Biochemist: The site on small ribosomal subunit protein bS6 from Chloroflexota mixes greasy and charged side chains across strands and a loop. How does a binder cover the former while satisfying the latter?

The target sequence is: MRHYELTYIIASDVDEEAFNKALAQVQQWVEELGGRITETHRWGRRKLAYQIREYTEGHYVTQQLELPPQATKALERNLRLYVPIIRYLLVRADE

The starting minibinder is: SMPSLEALRELIKEVKEFREKVKKISEEEAEKILKELVKKAEKWLKYIRGEYAIILFSIKEDAGEVKLSKKKIEDLAAALDEVLKEIEALQ

Predicted complex (target, then binder):
């Protein structure tokens, strides 16, 4: 197990139900891969630094994770294919 | 080790100068210069976290695309200017 920080941006045009579904989906992937989410920080809806797809705003979320290091590629693949998440960054936090 | 504050300030100056001339040069030359500036900037990714890290990483990924329109180049350069100034403010 290693510690990671996952930051992701959820498309601004989701409603509250879709936003919560995105959070639940990320949690499910982490748990299916043998990890756990230890902290979640919701930064709220923010203006993007530049337009991404059709969006000028997004919902920023940062989470602390424990995850087997061999599972990071699978998590990143799931995030890449998930349309409501327009950007993500997974960084090792325990270095 | 983390790049110096002077290196960061010089990069901010280079980005500002690029933004002032970007409309006057070819799309191909503008793309080349943007990619070089972003490559310099990515040195800071190891030392920043959260909001600024994802922004800088996003700029790096989009600047690496095969073909960039002039508008996209200008938008990425403006975003790069903003994030570097935020990183400078943390110093």
């Amino acid at each position: 197990m290693r510690h990671y920080e996952l930051t992701y941006i959820i498309a601004s045009d989701v409603d509250e139900e879709a936003f919560n579904k995105a959070l639940a989906q990320v949690q499910q992937w982490v748990e299916e891969l043998g990890g756990r989410i230890t902290e979640t920080h919701r930064w709220g809806r923010r203006k993007l630094a530049y337009q991404i797809r059709e969006y000028t705003e997004g919902h920023y979320v940062t989470q602390q994770l424990e995850l087997p290091p061999q599972a990071t590629k699978a998590l990143e693949r799931n995030l890449r294919l998930y349309v409501p998440i327009i950007r993500y960054l997974l960084v090792r936090a325990d270095e | 080790s983390m790049p110096s504050l002077e290196a960061l300030r010089e990069l901010i100056k280079e980005v500002k100068e690029f933004r002032e001339k970007v409309k006057k040069i070819s799309e191909e030359e503008a793309e080349k210069i943007l990619k070089e500036l972003v490559k310099k900037a990515e040195k800071w990714l190891k030392y920043i976290r959260g909001e600024y890290a994802i922004i800088l990483f996003s700029i790096k990924e989009d600047a690496g695309e095969v073909k960039l329109s002039k508008k996209k180049i200008e938008d990425l350069a403006a975003a790069l200017d903003e994030v570097l100034k935020e990183i400078e403010a943390l110093q």

Structural biologist: Every structure and binding change here comes from computation, not from bench measurement. We compare each candidate with the running best, initially the starting design.

Biochemist: Are binder edits Asp75 to Leu and Ala79 to Leu expected to increase affinity?

Structural biologist: No, a large decrease is expected. In the binder's fourth helix, Ala79 rests against target Ala49 and Tyr50, while Asp75 grazes that tyrosine. Leucine may crowd the loop, but no reliable pose emerges to show it.

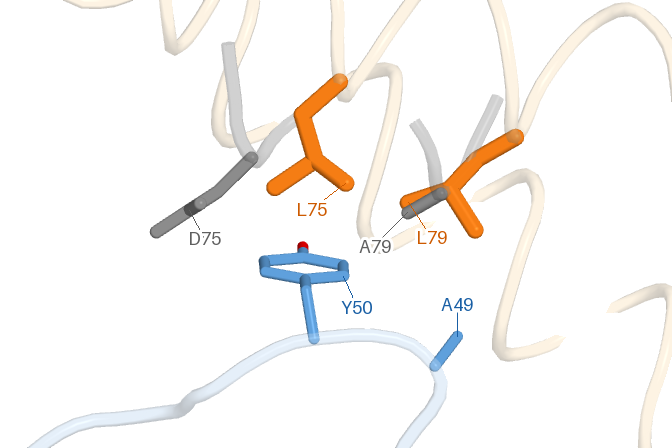
Ala79 to Leu and Asp75 to Leu beside target Ala49 and Tyr50, with old side chains gray, new ones orange and target residues blue. Throughout, dashed lines are the polar contacts of just the one model drawn; the text follows the consensus of the predictions, so the two can differ.

Biochemist: Which direction does predicted binding move with Ala79 to Ser alone?

Structural biologist: Sharply downward, with no trustworthy pose. Serine adds only a hydroxyl, so I infer that this spot against the target loop favors something both small and nonpolar.

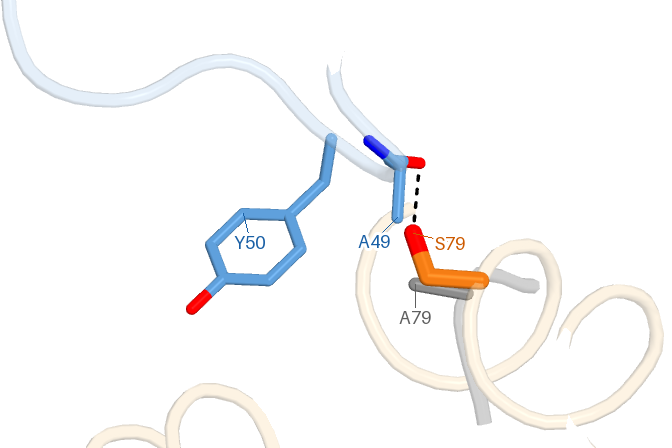
Ala79 to Ser beside target Ala49 and Tyr50.

Biochemist: Would you keep Arg49 to Tyr, Ser58 to Tyr and Asp62 to Glu?

Structural biologist: Drop them; predicted binding collapses. Binder Arg49 lies against target Val91. On the binder's third helix, Ser58 and Asp62 hydrogen-bond to target Tyr50 and engage target Arg87. Larger residues could disrupt that network, though the new pose is too uncertain to tell.

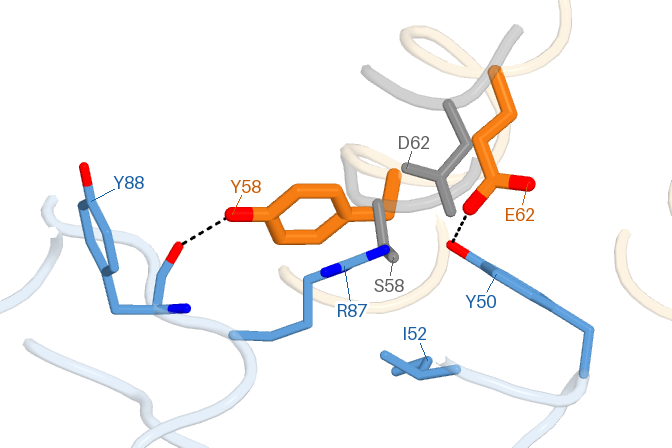
Ser58 to Tyr and Asp62 to Glu near target Tyr50 and Arg87.

Biochemist: Is Glu51 to Pro expected to raise affinity?

Structural biologist: Yes, an increase is expected, making this the running best. Binder position 51 gives up a salt bridge to target Arg46, keeps target Tyr60 and gains target Trp43. Binder Ile55 shifts from target Ala49 to Tyr60. Proline probably suits both these aromatic rings and the start of the third helix.

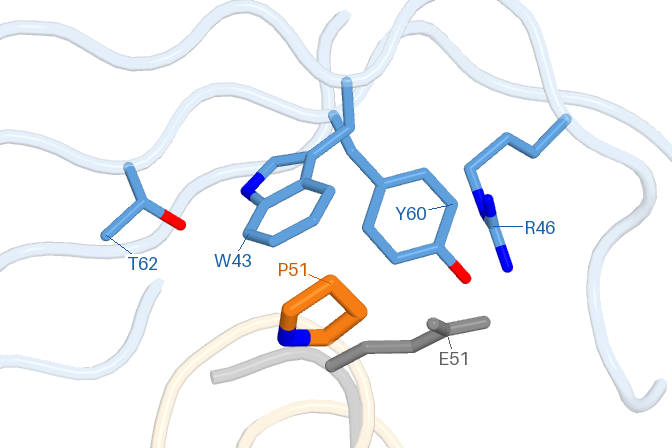
Glu51 to Pro near target Trp43, Arg46 and Tyr60.

Biochemist: Where does Asp62 to Met take predicted binding?

Structural biologist: Downward. Methionine still touches target Tyr50 but loses the hydrogen bond to it and the salt bridge to target Arg87. Binder Ser58 also loses its bonds to that tyrosine. New contacts, including a salt bridge from binder Glu86 to target Arg46, apparently cannot compensate.

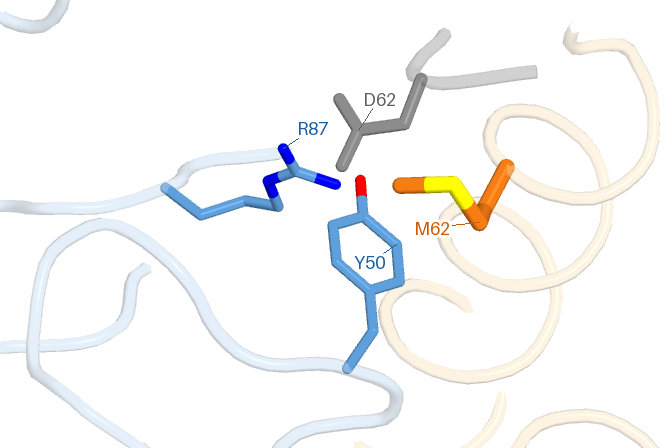
Asp62 to Met beside target Tyr50 and Arg87.

Biochemist: Keep or drop Ile54 to Met, Phe57 to Lys and Leu76 to Phe?

Structural biologist: Drop them; modelled binding suffers badly. Binder residue 54, seated on the strands, loses target Tyr8. Binder Lys57 still meets target Leu89, placing a charge near a greasy side chain, and binder Phe76 retains target Tyr50. That tyrosine loses a hydrogen bond from binder Ser58 and contact with binder Ala79. No edit can be singled out.

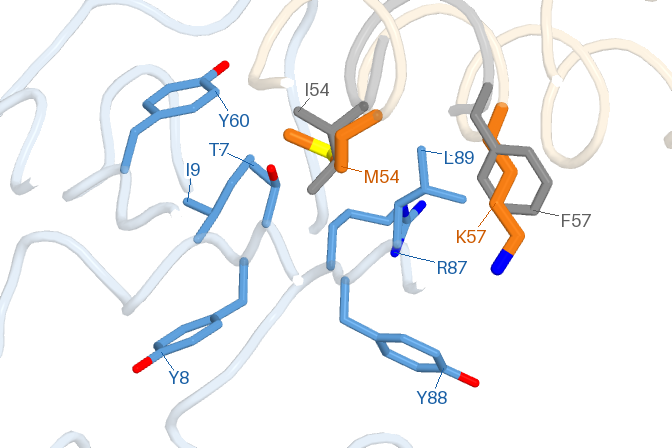
Ile54 to Met and Phe57 to Lys near target Tyr8, Ile9 and Leu89.

Biochemist: Should we expect higher affinity from Arg49 to Glu, Ile54 to Val and Ser58 to Gly?

Structural biologist: No, much lower. Binder Arg49 now lies against target Glu5, which the like-charged glutamate hardly reaches. Valine loses target Tyr8. Glycine keeps the backbone bond to target Tyr50 but lacks the hydroxyl that links it and target Arg87. Each could contribute.

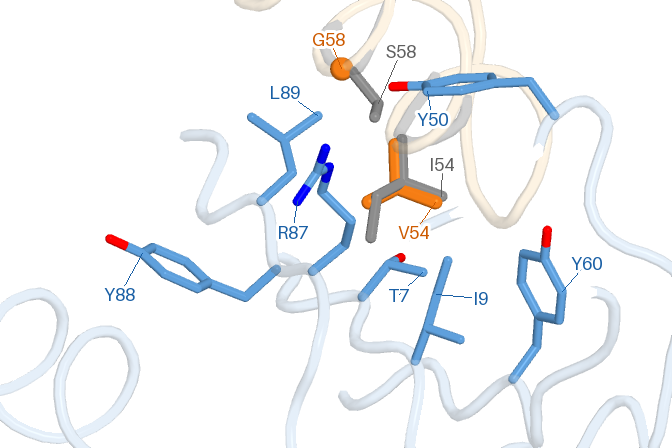
Ile54 to Val and Ser58 to Gly near target Ile9, Tyr50 and Arg87.

Biochemist: Which way does predicted binding go with Ser58 to Ala, Ile59 to Phe and Glu61 to Gln?

Structural biologist: Steeply down, without a dependable pose. Alanine again removes the hydroxyl, and phenylalanine adds bulk where binder Ile59 meets target Tyr50. Binder Glu61 has no lasting contact, so I suspect the other edits more.

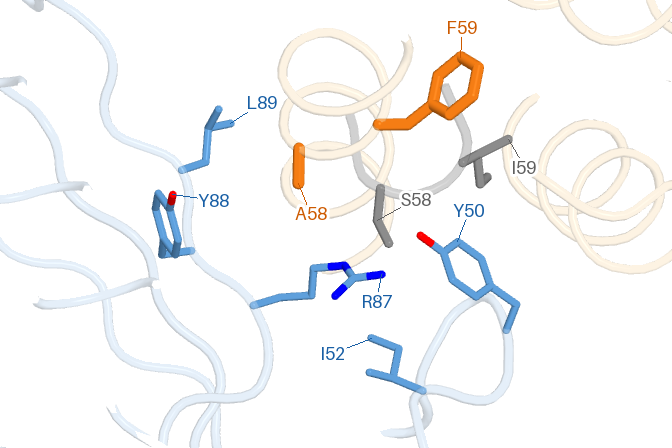
Ser58 to Ala and Ile59 to Phe near target Tyr50 and Arg87.

Biochemist: Would you keep Ile55 to Val with Asp75 to Tyr?

Structural biologist: No; predicted binding falls heavily and placement becomes uncertain. Valine shortens a side chain touching target Tyr60, while the new tyrosine puts a large ring near target Tyr50. Either might be responsible.

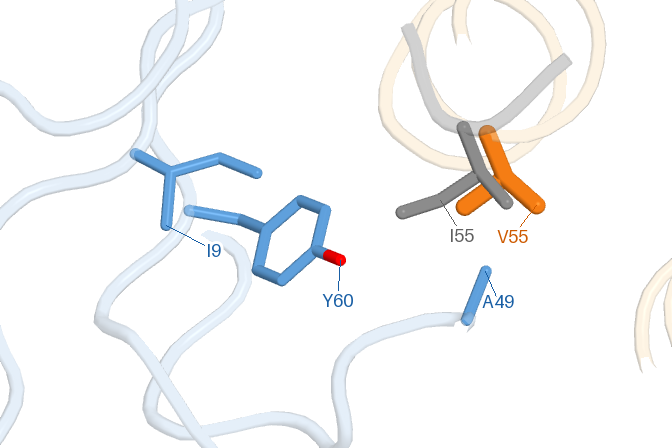
Ile55 to Val near target Ile9, Ala49 and Tyr60.

Biochemist: Are Arg49 to Lys and Ala79 to Ser expected to strengthen binding?

Structural biologist: No, a large decrease is expected, with no credible pose. Lysine preserves the positive charge near target Glu5. Since the serine edit alone is so costly in the starting design, we learn little about lysine.

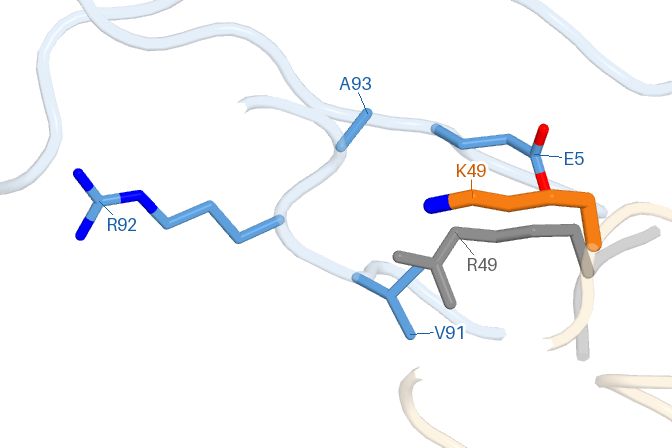
Arg49 to Lys near target Glu5 and Val91.

Biochemist: How does predicted binding move with Ile59 to Ala?

Structural biologist: Far downward. Isoleucine presses against target Tyr50, whereas alanine scarcely reaches it. Binder Ile55 picks up target Ala49, but covering the tyrosine ring seems to matter more.

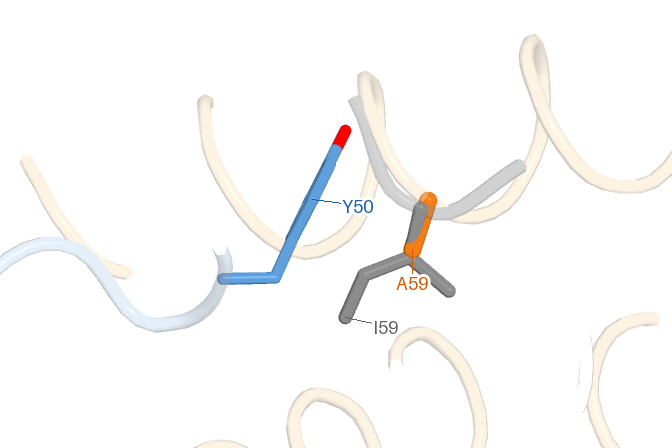
Ile59 to Ala beside target Tyr50.

Biochemist: Keep or drop Ile54 to Leu, Val66 to Ala and Asp75 to Asn?

Structural biologist: Keep them; predicted binding improves, giving a new running best. Leucine loses target Tyr60 but holds target Thr7, Tyr8, Ile9, Arg87, Tyr88 and Leu89. Binder loop position 66 makes no regular contact, and asparagine still skims target Tyr50. Leucine's shape or the removed charge may help, but the contacts don't settle it.

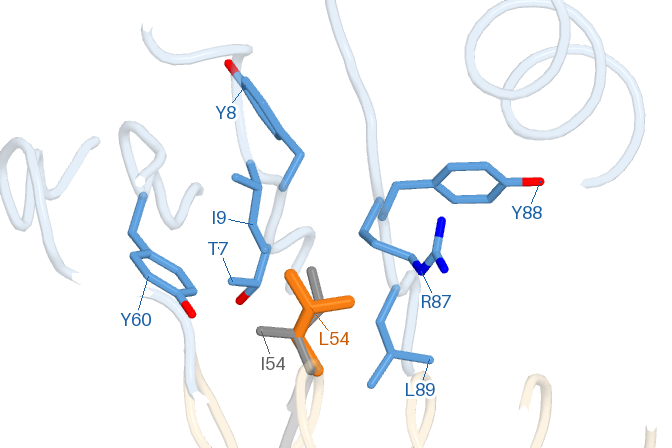
Ile54 to Leu among target Thr7, Tyr8, Ile9, Arg87 and Tyr88.

Biochemist: Do you expect greater affinity from Phe57 to Tyr and Lys70 to Leu?

Structural biologist: No, I expect a decrease. The ring still lies on target Leu89, and binder position 70 stays clear of the target. A hydroxyl may be unwelcome beside that leucine, though the contacts offer no clear explanation.

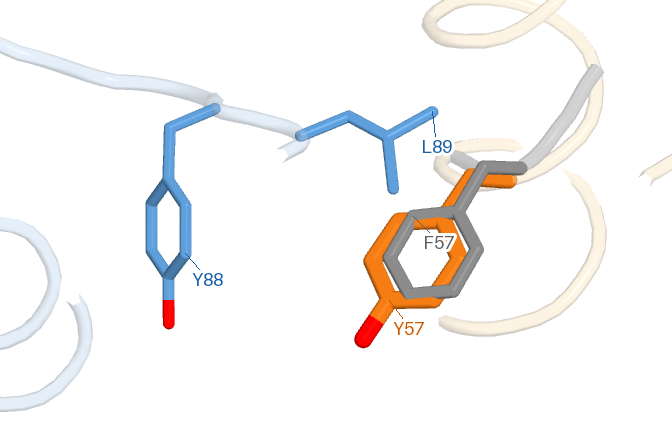
Phe57 to Tyr near target Tyr88 and Leu89.

Biochemist: Which direction does modelled binding take with Pro51 to Leu?

Structural biologist: Strongly downward, leaving no convincing pose. Being nonpolar is apparently not enough beside target Trp43 and Tyr60. Proline's compact shape or constrained backbone probably matters.

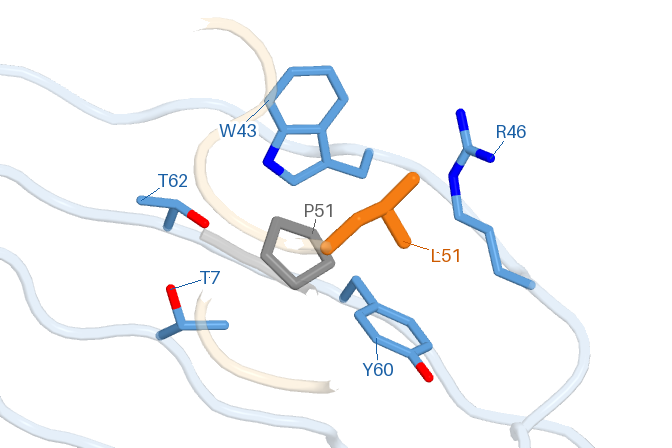
Pro51 to Leu near target Trp43 and Tyr60.

Biochemist: Would you keep Ile48 to Leu and Tyr52 to Met?

Structural biologist: Yes; predicted binding improves, and this becomes the running best. Binder Tyr52 only brushes target Arg46, neither new residue holds a contact, and binder Ile55 loosens from target Tyr60. The interface doesn't explain the gain, which might arise within the binder.

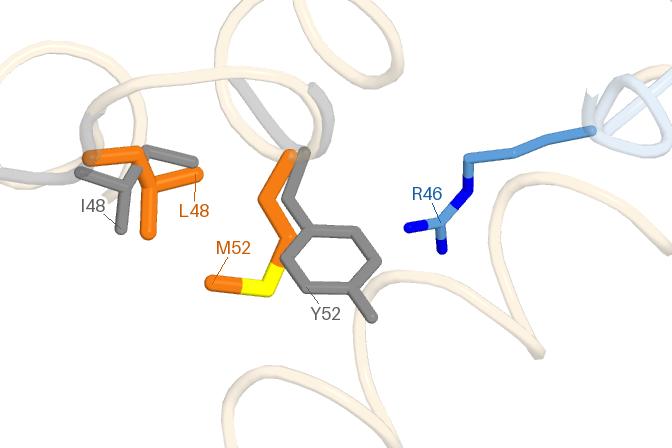
Tyr52 to Met and Ile48 to Leu near target Arg46.

Biochemist: Are Ala53 to Ile, Ile59 to Met and Leu76 to Arg expected to raise affinity?

Structural biologist: No, a steep fall is expected, and the pose is unresolved. Binder Ala53 sits just within reach of target Leu89, while binder Ile59 and Leu76 cover target Tyr50. Added bulk, flexibility or charge could each interfere.

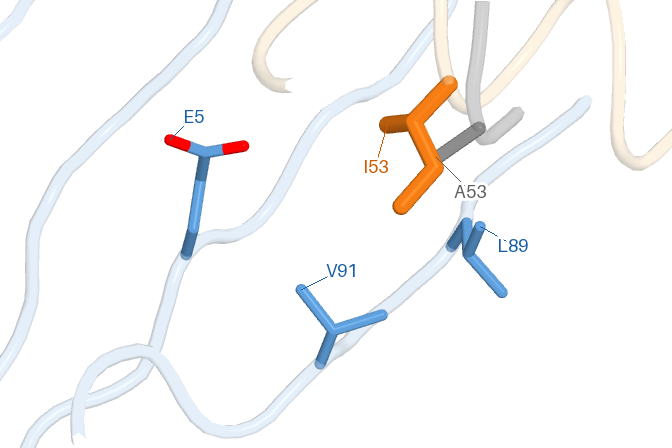
Ala53 to Ile near target Glu5, Leu89 and Val91.

Biochemist: Where does predicted binding go with Pro51 to Ser, Ile55 to Met and Lys72 to Tyr?

Structural biologist: Far downward. Serine keeps target Tyr60 but loses Trp43, and binder position 72 loses its faint contact with target Tyr50 and Gln51. Binder Met55 gains packing on target Ala49 and Tyr50, plus a backbone hydrogen bond to the latter. Losing proline may outweigh those gains.

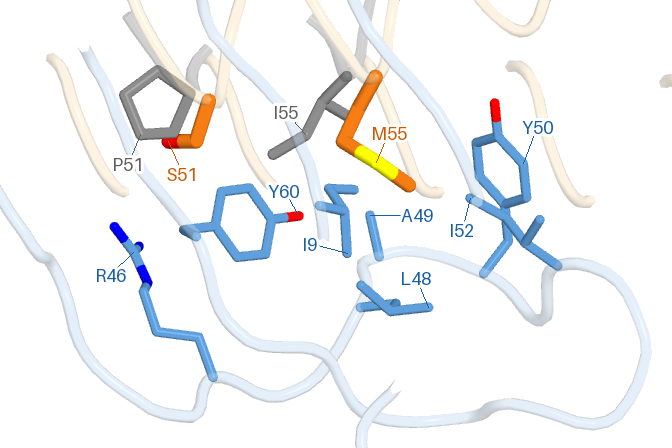
Pro51 to Ser and Ile55 to Met near target Ala49, Tyr50 and Tyr60.

Biochemist: Which design is best overall?

Structural biologist: The one carrying Ile48 to Leu, Glu51 to Pro, Tyr52 to Met, Ile54 to Leu, Val66 to Ala and Asp75 to Asn. It is predicted to bind far better than the start, with a confidently modelled interface.

Its sequence is: SMPSLEALRELIKEVKEFREKVKKISEEEAEKILKELVKKAEKWLKYLRGPMALILFSIKEDAGEAKLSKKKIENLAAALDEVLKEIEALQ

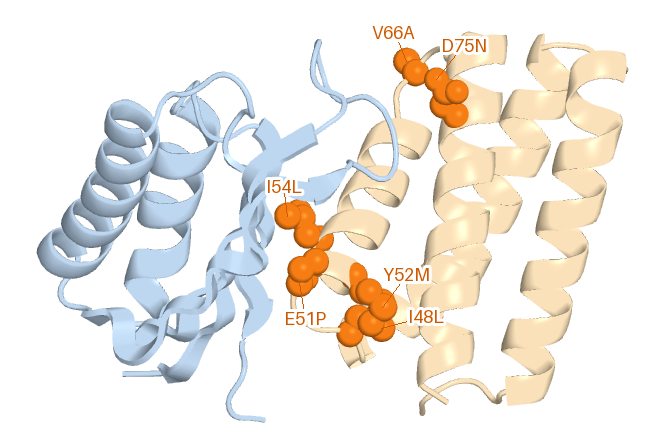
The final complex, with the target pale blue, the binder pale orange and side chains that differ from the start as orange spheres.

Biochemist: So what does this target want?

Structural biologist: On the strands, the predictions favor binder Pro51 against target Trp43 and Tyr60, a branched nonpolar residue such as binder Leu54 over target Thr7 through Ile9, and binder Phe57 on target Leu89. Binder Arg49 and the Gly50 backbone attend to target Glu5.

At the loop, they favor surrounding target Tyr50 with binder Ile59, Leu76 and a small, nonpolar Ala79, while binder Ser58 and Asp62 supply polar links to that tyrosine and target Arg87.

The single edits argue against shrinking binder position 59, adding a hydroxyl at 79, removing the carboxylate at 62 or replacing Pro51 with leucine. The other preferences are less certain, resting on grouped edits or modelled contacts.